# Mutations in a minibinder against a 4Fe-4S Wbl-type domain-containing protein

The target was a 4Fe-4S Wbl-type domain-containing protein from Microbispora, or possibly one domain of it.

Target sequence: MAQADSGCPGLHVAPEQPEHVAIRWMRETRRSVRARVMAHTCDHCALLAYELCASGGLLFVRRTDRTDKRPEVRETERLPDARARRLWTDLLLGKAR

Starting sequence of the 63-residue minibinder: QFFDLSKFSDKQKEEFLDYAFDLGKEATENFRQGLVGPGVVTNAEYFRRLDALYERLRRENQQ

In silico complex, binder last:
Amino acid sequence: MAQADSGCPGLHVAPEQPEHVAIRWMRETRRSVRARVMAHTCDHCALLAYELCASGGLLFVRRTDRTDKRPEVRETERLPDARARRLWTDLLLGKAR
Amino acid sequence: QFFDLSKFSDKQKEEFLDYAFDLGKEATENFRQGLVGPGVVTNAEYFRRLDALYERLRRENQQ
């Protein structure tokens, strides 16, 4: 994590804080495939990458886990804008994971 | 970089979260465009600017 900042300009999530809130990660829906990506973390420095997505006036976060050969995609529930913005910031700062 | 918002007023939380969100979108766009250099919002600059705002808001709360 600390070495992920060795020249990479893409966003990287900060390390999990000890008292972080656990996010409920659910199976992705078929409708999420067409969602617009509003912001995202780097997808090549770490095995977990995150996208802030918009669909139908709501937002959600999508996580792609490349630990195994076939990537595993999970997502949060759809959230109104204010809640999603808070969740995204908390994710980046390590307050939620 | 431990950002504790629990002591911020609702207005301060809104300011911080709005700024953080817009800054993160800027960082994403800069990355997509391959932009780098002094003052360009990259990962490091994102956290530096959030730290600066956090410290300013914290100072406003010193009574």

All structures and all effects on binding described here were computed by a predictive model, and none was measured.

## Helix 1 and the connecting loop

Given A27M, predicted binding to the target dropped far below that of the starting design. A27, in the binder's helix 1, had rested against L11 in a loop of the target. Methionine reached target G10 as well, but the neighboring contacts changed: binder V36 and T42 left target P9, T42 moved to target G7 and C8, and binder N43 lost its backbone hydrogen bond with P9. The longer side chain probably crowded the loop out of position. Alanine was retained.

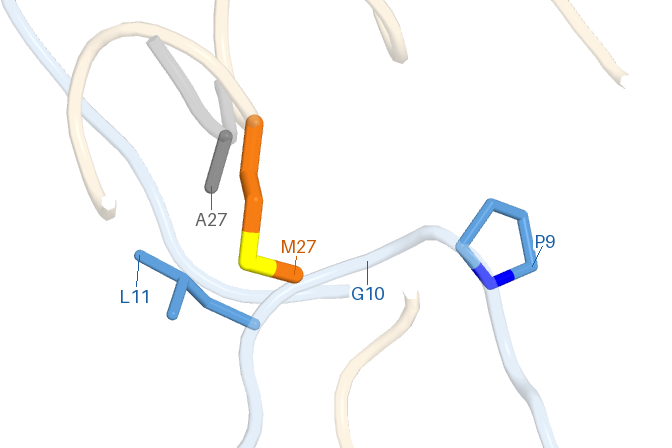
A27M beside target P9, G10 and L11, with the old side chain in gray, the new one in orange and the target's residues in blue. These views use one predicted model apiece and draw its polar contacts as dashes; the text follows the consensus of the predictions, so the two can differ.

The binder was next altered by F21M, also in helix 1, and its modelled grip on the target stayed much as it was. Methionine lay against the same target residues as phenylalanine, namely L52, R85 and W88. Elsewhere, binder D18 gained a salt bridge with target R85, while binder R32 lost its hydrogen bond to the backbone of target V37. A flexible hydrophobic chain could apparently stand in for the ring, but it offered no clear advantage, and F21 remained.

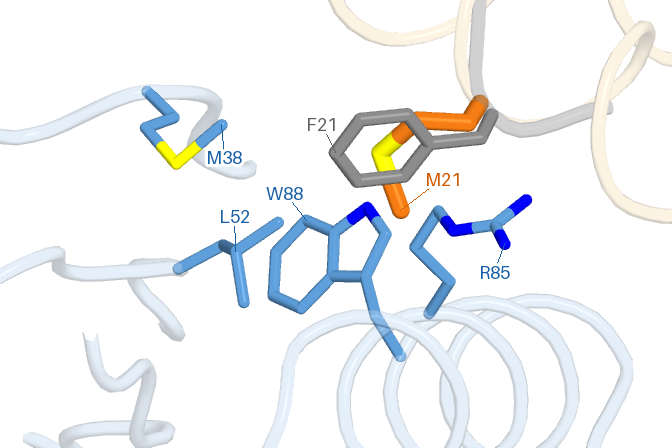
F21M among target M38, L52, R85 and W88.

With T42W, the binder was predicted to bind the target far less avidly. T42, in the loop between the binder's helices, had leaned on target P9. The mutant could not be placed on the target with confidence, so its contacts were unknown. A plausible inference was that the bulky indole did not fit where the small threonine met the target's loop. The mutation was discarded.

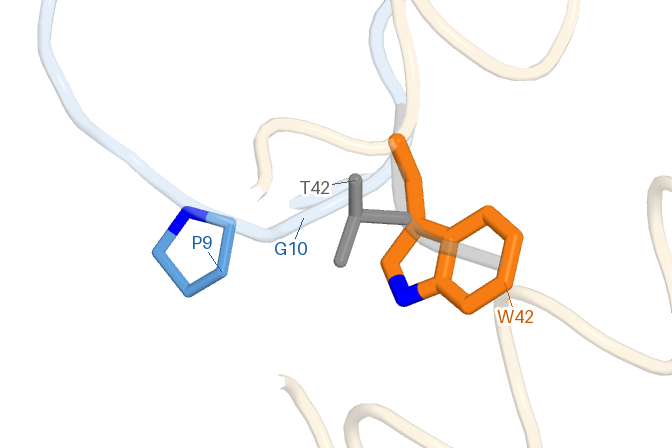
T42W next to target P9 and G10.

## Helix 2 and the target's helical surface

When A44H was made in the binder's helix 2, computed binding to the target stayed about level. Neither alanine nor histidine kept up any contact with the target, which probably explained why a larger, more polar side chain mattered so little here. The starting sequence was still the best design so far.

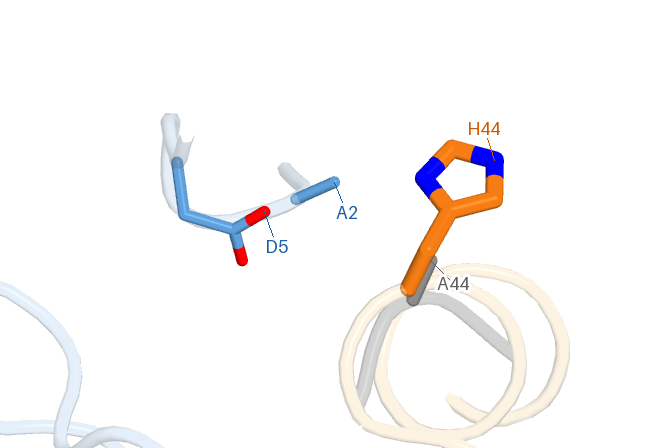
A44H shown with target A2 and D5.

The predicted outcome of F47L was a less stable complex. From helix 2, the binder's phenylalanine had reached both A14 in a target loop and L93 in a target helix. Leucine only grazed L93, and packing was also lost between binder V36 and target P9 and between binder N43 and target H12. Hydrophobic character alone seemed insufficient, since the smaller side chain did not span the gap that the ring had filled. F47 was kept.

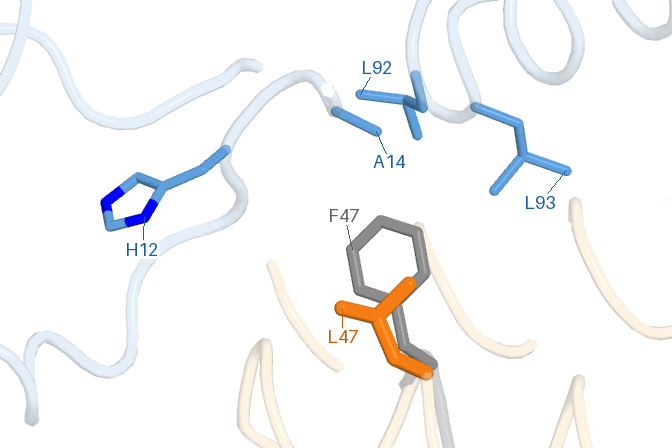
F47L with target H12, A14, L92 and L93.

The next mutant carried L17E, in helix 1. Relative to the best design so far, its predicted affinity was raised. Leucine had lain against target R86 and T89, whereas glutamate contacted only R86, so packing did not account for the gain. A carboxylate may have suited the positive charge of the nearby arginine, or tolerated partial exposure to water better, although no salt bridge appeared in this model. L17E was carried forward.

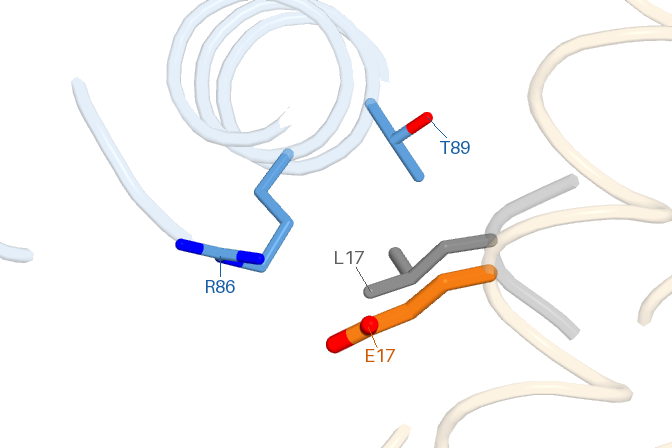
L17E opposite target R86 and T89.

Given L50F, in helix 2, the computed binding of this new design fell steeply. Binder L50 had only brushed target L93, and no reliable arrangement of the mutant complex was obtained. So light a contact did not explain the loss. The leucine may have helped the binder's own helices fit together in a space too tight for an aromatic ring, and it was left in place.

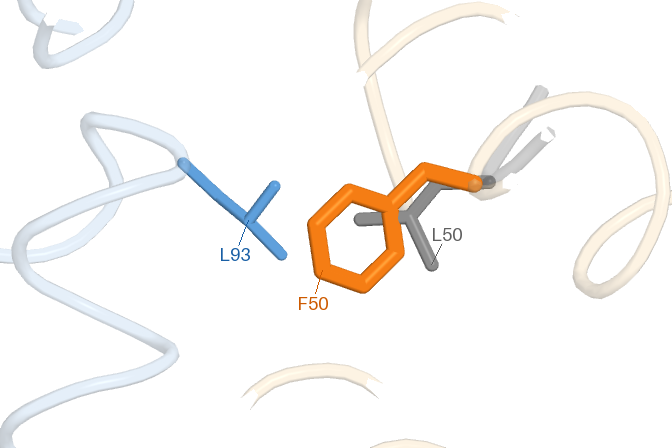
L50F near target L93.

## Helix 1 and the binder's N-terminal loop

The binder was then altered by F31E, and its predicted grip was greatly loosened. F31, in helix 1, had joined two parts of the target, lying against P9 and G10 in the loop and H40 in a strand. Glutamate kept only G10, and binder R32 lost its hydrogen bond to the backbone of target V37. Proline and histidine rings offer good packing surfaces for a phenyl group, and a charged carboxylate was probably a poor match for them. The mutation was not adopted.

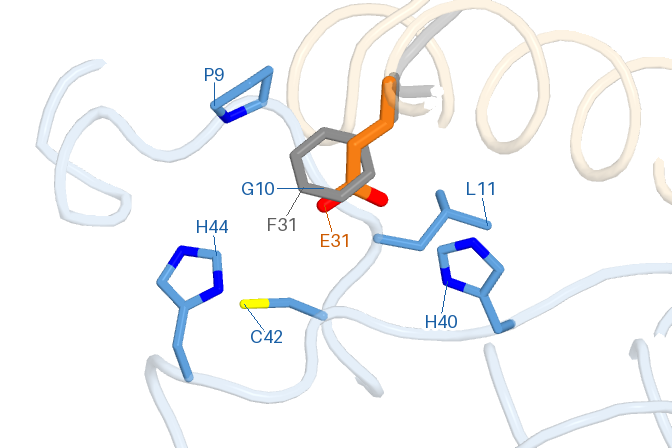
F31E with target P9, G10, L11, H40, C42 and H44.

With F2N and K25L together, the binder was expected to bind more avidly than the best design so far. In the binder's N-terminal loop, N2 preserved the packing that phenylalanine had made with target Q17 and added a hydrogen bond to it through its own backbone. In helix 1, K25 had skimmed target M38, and leucine lightly touched both M38 and A39. Either the added hydrogen bond or a nonpolar side chain beside the target's strand could have helped, but neither mutation was tested alone. Both were carried forward with L17E.

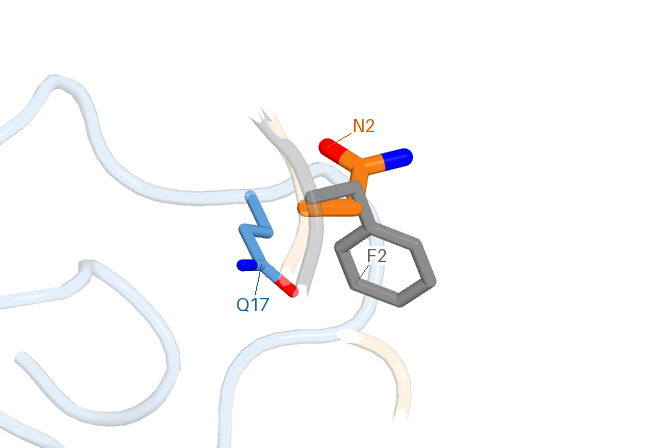
F2N beside target Q17.

When E17Y and F31L were made together, predicted binding stayed roughly where it was. Glutamate at binder position 17 had contacted only target R86, whereas tyrosine also lay against T89 and D90 and formed a hydrogen bond with D90. Leucine at position 31 held on to target P9 and G10 but not H40. Binder T28 also lost its hold on H40, and binder R32 its bond to target V37. Gains around one mutation may have offset losses around the other, though the pair could not establish this. Neither was kept.

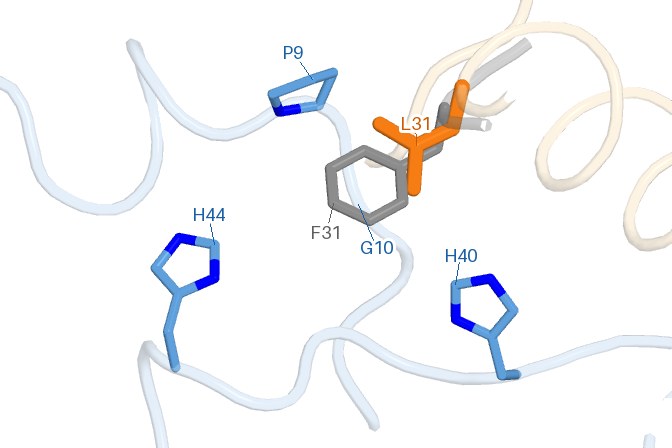
F31L with target P9, G10, H40 and H44.

The mutation D22S left the modelled stability of the complex essentially unchanged. D22, in the binder's helix 1, had made only glancing contact with target R85, and serine made no lasting contact at all. Although its charge complemented the arginine, the aspartate seemed too peripheral to contribute much. The best design so far stayed as it was.

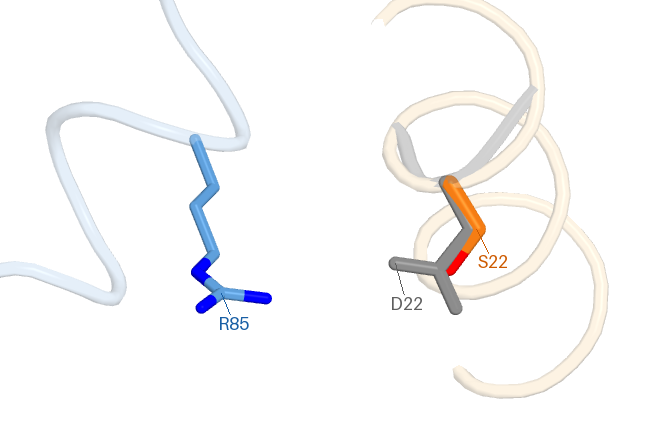
D22S near target R85.

## Around target H40 and P9

Next came R32F, in helix 1, which lowered the predicted affinity relative to the best design so far. The binder's arginine had formed hydrogen bonds with target H40 and the backbone of target V37. Phenylalanine settled against H40 but had no side-chain donor with which to replace them. Target P9 also lost its packing with binder V36 and its backbone hydrogen bond with binder N43. This position appeared to benefit more from hydrogen bonding than from nonpolar bulk, and arginine was retained.

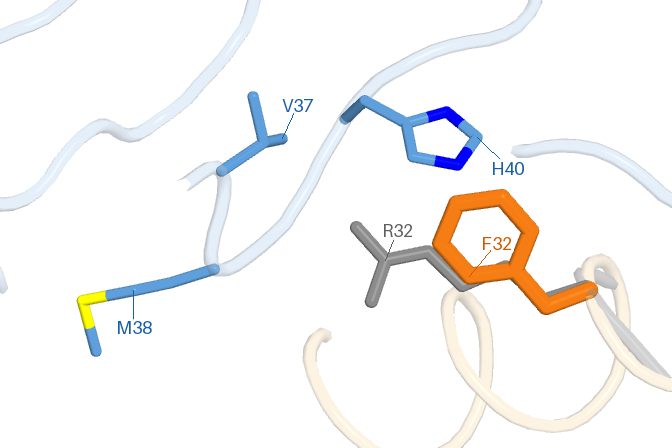
R32F alongside target V37, M38 and H40.

Given F31E and N43K together, computed binding dropped sharply. Binder E31 again kept target G10 while losing P9 and H40. In helix 2, N43 had fitted against target L11 and H12 and hydrogen-bonded to the backbone of H12. Lysine preserved only the main-chain bond with target P9, which requires no particular side chain. Binder R32 also lost its hydrogen bonds, and binder Y46 parted from target L92. Because F31E alone had already been very damaging, the cost of N43K could not be judged separately. Both were discarded.

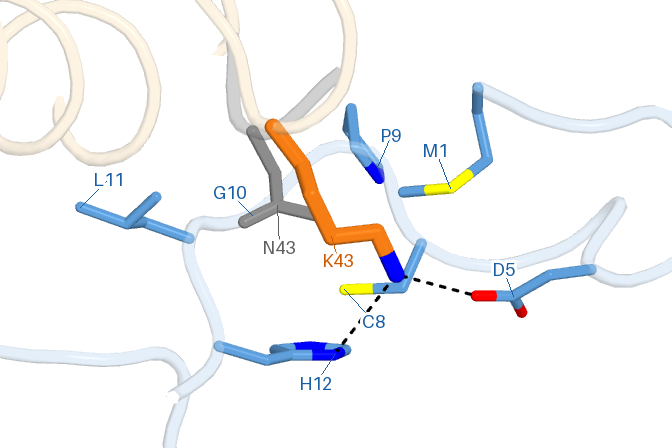
N43K with target residues including C8, P9, G10, L11 and H12.

The binder was altered by N2H and F31I, and its modelled grip was thereby loosened. Histidine at binder position 2 scarcely met target Q17, giving up the packing and backbone hydrogen bond seen with asparagine. Isoleucine at position 31, like leucine before it, contacted target P9 and G10 but not H40. Once more, binder T28 came away from H40 and binder R32 lost its bond to target V37. The loss in predicted binding could not be assigned to either mutation, but the recurring pattern suggested that the F31 ring helped hold the binder against the target's strand. N2 and F31 stayed.

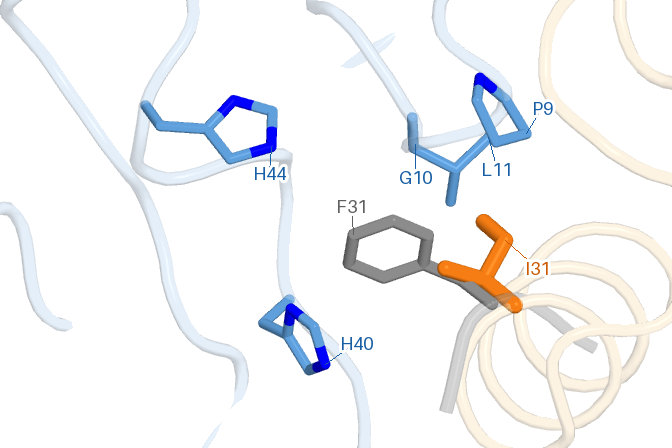
F31I with target P9, G10, L11, H40 and H44.

## Opposite target R85, W88 and L93

With F21I, the binder was predicted to bind far less avidly. Isoleucine kept the contact with target R85 but lost L52 and W88, and binder R32 lost its hydrogen bonds to the target's strand. A new salt bridge between binder E17 and target R86 did not make up the difference. Since methionine had been tolerated here, shape probably mattered more than aromaticity: isoleucine branches close to the backbone and lacks the reach of methionine or phenylalanine. The mutation was rejected.

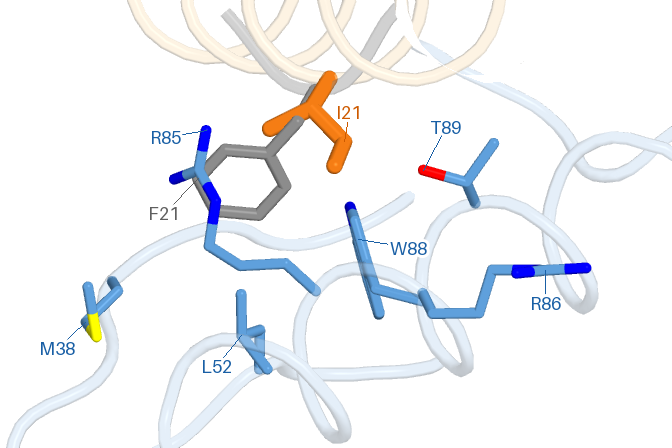
F21I among target M38, L52, R85, R86, W88 and T89.

When F16W was made in helix 1, computed binding hardly moved. Binder F16 had sat against target L93, which tryptophan touched only lightly, while binder E17 gained a salt bridge with target R86. The position seemed to have room for a larger ring without profiting from it, and phenylalanine was kept.

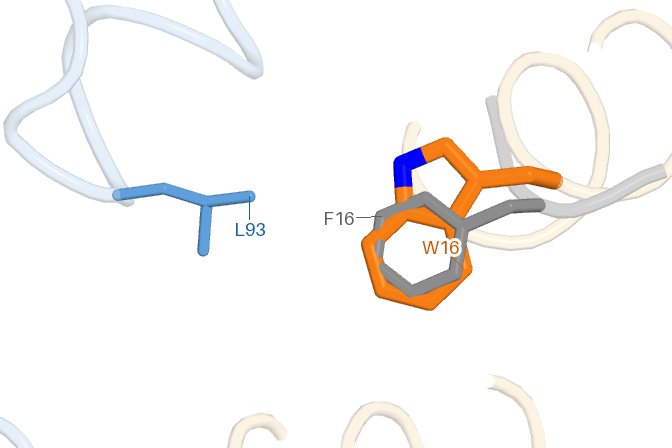
F16W beside target L93.

The predicted outcome of F21E was a strongly destabilized complex. Glutamate formed a salt bridge with target R85 but, like isoleucine, lost L52 and W88. The binder shifted on the target, and although its E17 paired with target K95, binder F3 lost its backbone hydrogen bond to K95, and binder T28 and R32 lost their hydrogen bonds to target H40. Charge pairing apparently could not replace hydrophobic packing at this site, so F21 remained.

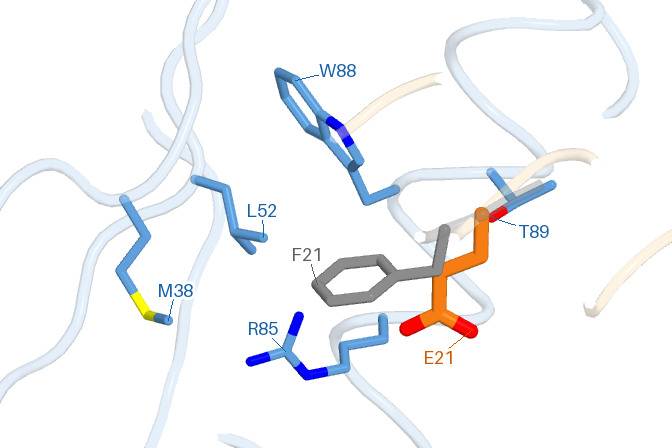
F21E among target M38, L52, R85, W88 and T89.

## Hydrogen bonds to the target's backbone

Another mutant combined T28D in helix 1 with N43D in helix 2. Relative to the best design so far, its predicted affinity was lowered. Binder D28 kept threonine's contact with target A39 and its bond to the backbone of target H40, but exchanged packing on H40 for a hydrogen bond to that side chain. Binder R32 meanwhile lost its own bond to H40. Binder D43 retained the contacts of asparagine and added target G10. Competition for H40, or the cost of removing water from the new carboxylates, might have been responsible, but the mutations were not separated. Neither was adopted.

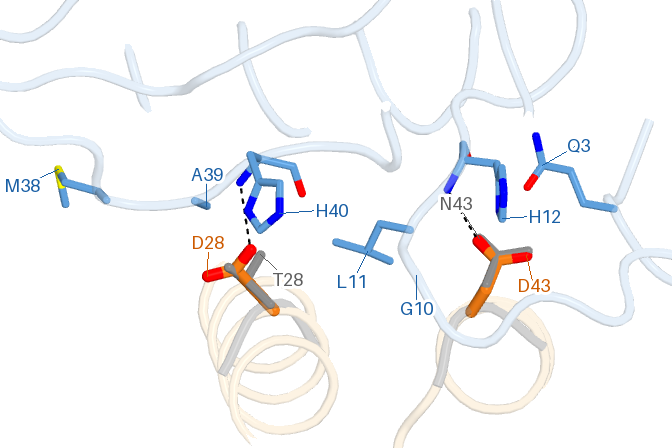
T28D and N43D with target residues including G10, L11, H12, M38, A39 and H40.

## The whole interface

The best design overall carried F2N, L17E and K25L. Its predicted binding ranked far above that of the starting design, and its interface was modelled with confidence.

Final sequence: QNFDLSKFSDKQKEEFEDYAFDLGLEATENFRQGLVGPGVVTNAEYFRRLDALYERLRRENQQ

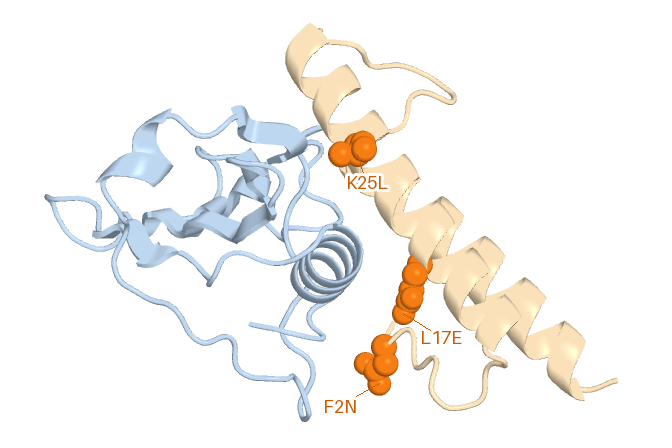
The final complex, with the target in pale blue, the binder in pale orange and the side chains that differ from the start as orange spheres.

The predictions favored a binder with hydrophobic side chains long enough to bridge separate parts of the target. These were phenylalanine or methionine at position 21 against target L52, R85 and W88, phenylalanine at 31 across target P9, G10 and H40, and phenylalanine at 47 between target A14 and L93. Leucine at 31 was tolerated in the company of E17Y. Binder F3 and F16 completed the packing on target L93, and binder Y46 linked target L11 and L92.

Around these, the predictions favored small side chains at binder positions 27 and 42, next to the target's loop, and the hydrogen bonding of binder T28, R32 and N43 to the target's backbone. They preferred glutamate to leucine at position 17, facing target R86, and favored N2 and L25 as a pair. The changes tried at binder positions 16, 22 and 44 mattered little. The changes to avoid were added bulk at 27, 42 or 50, a shorter branched side chain at 21 or 47, phenylalanine at 32, aspartates at 28 and 43 together, and glutamate at 21 or 31.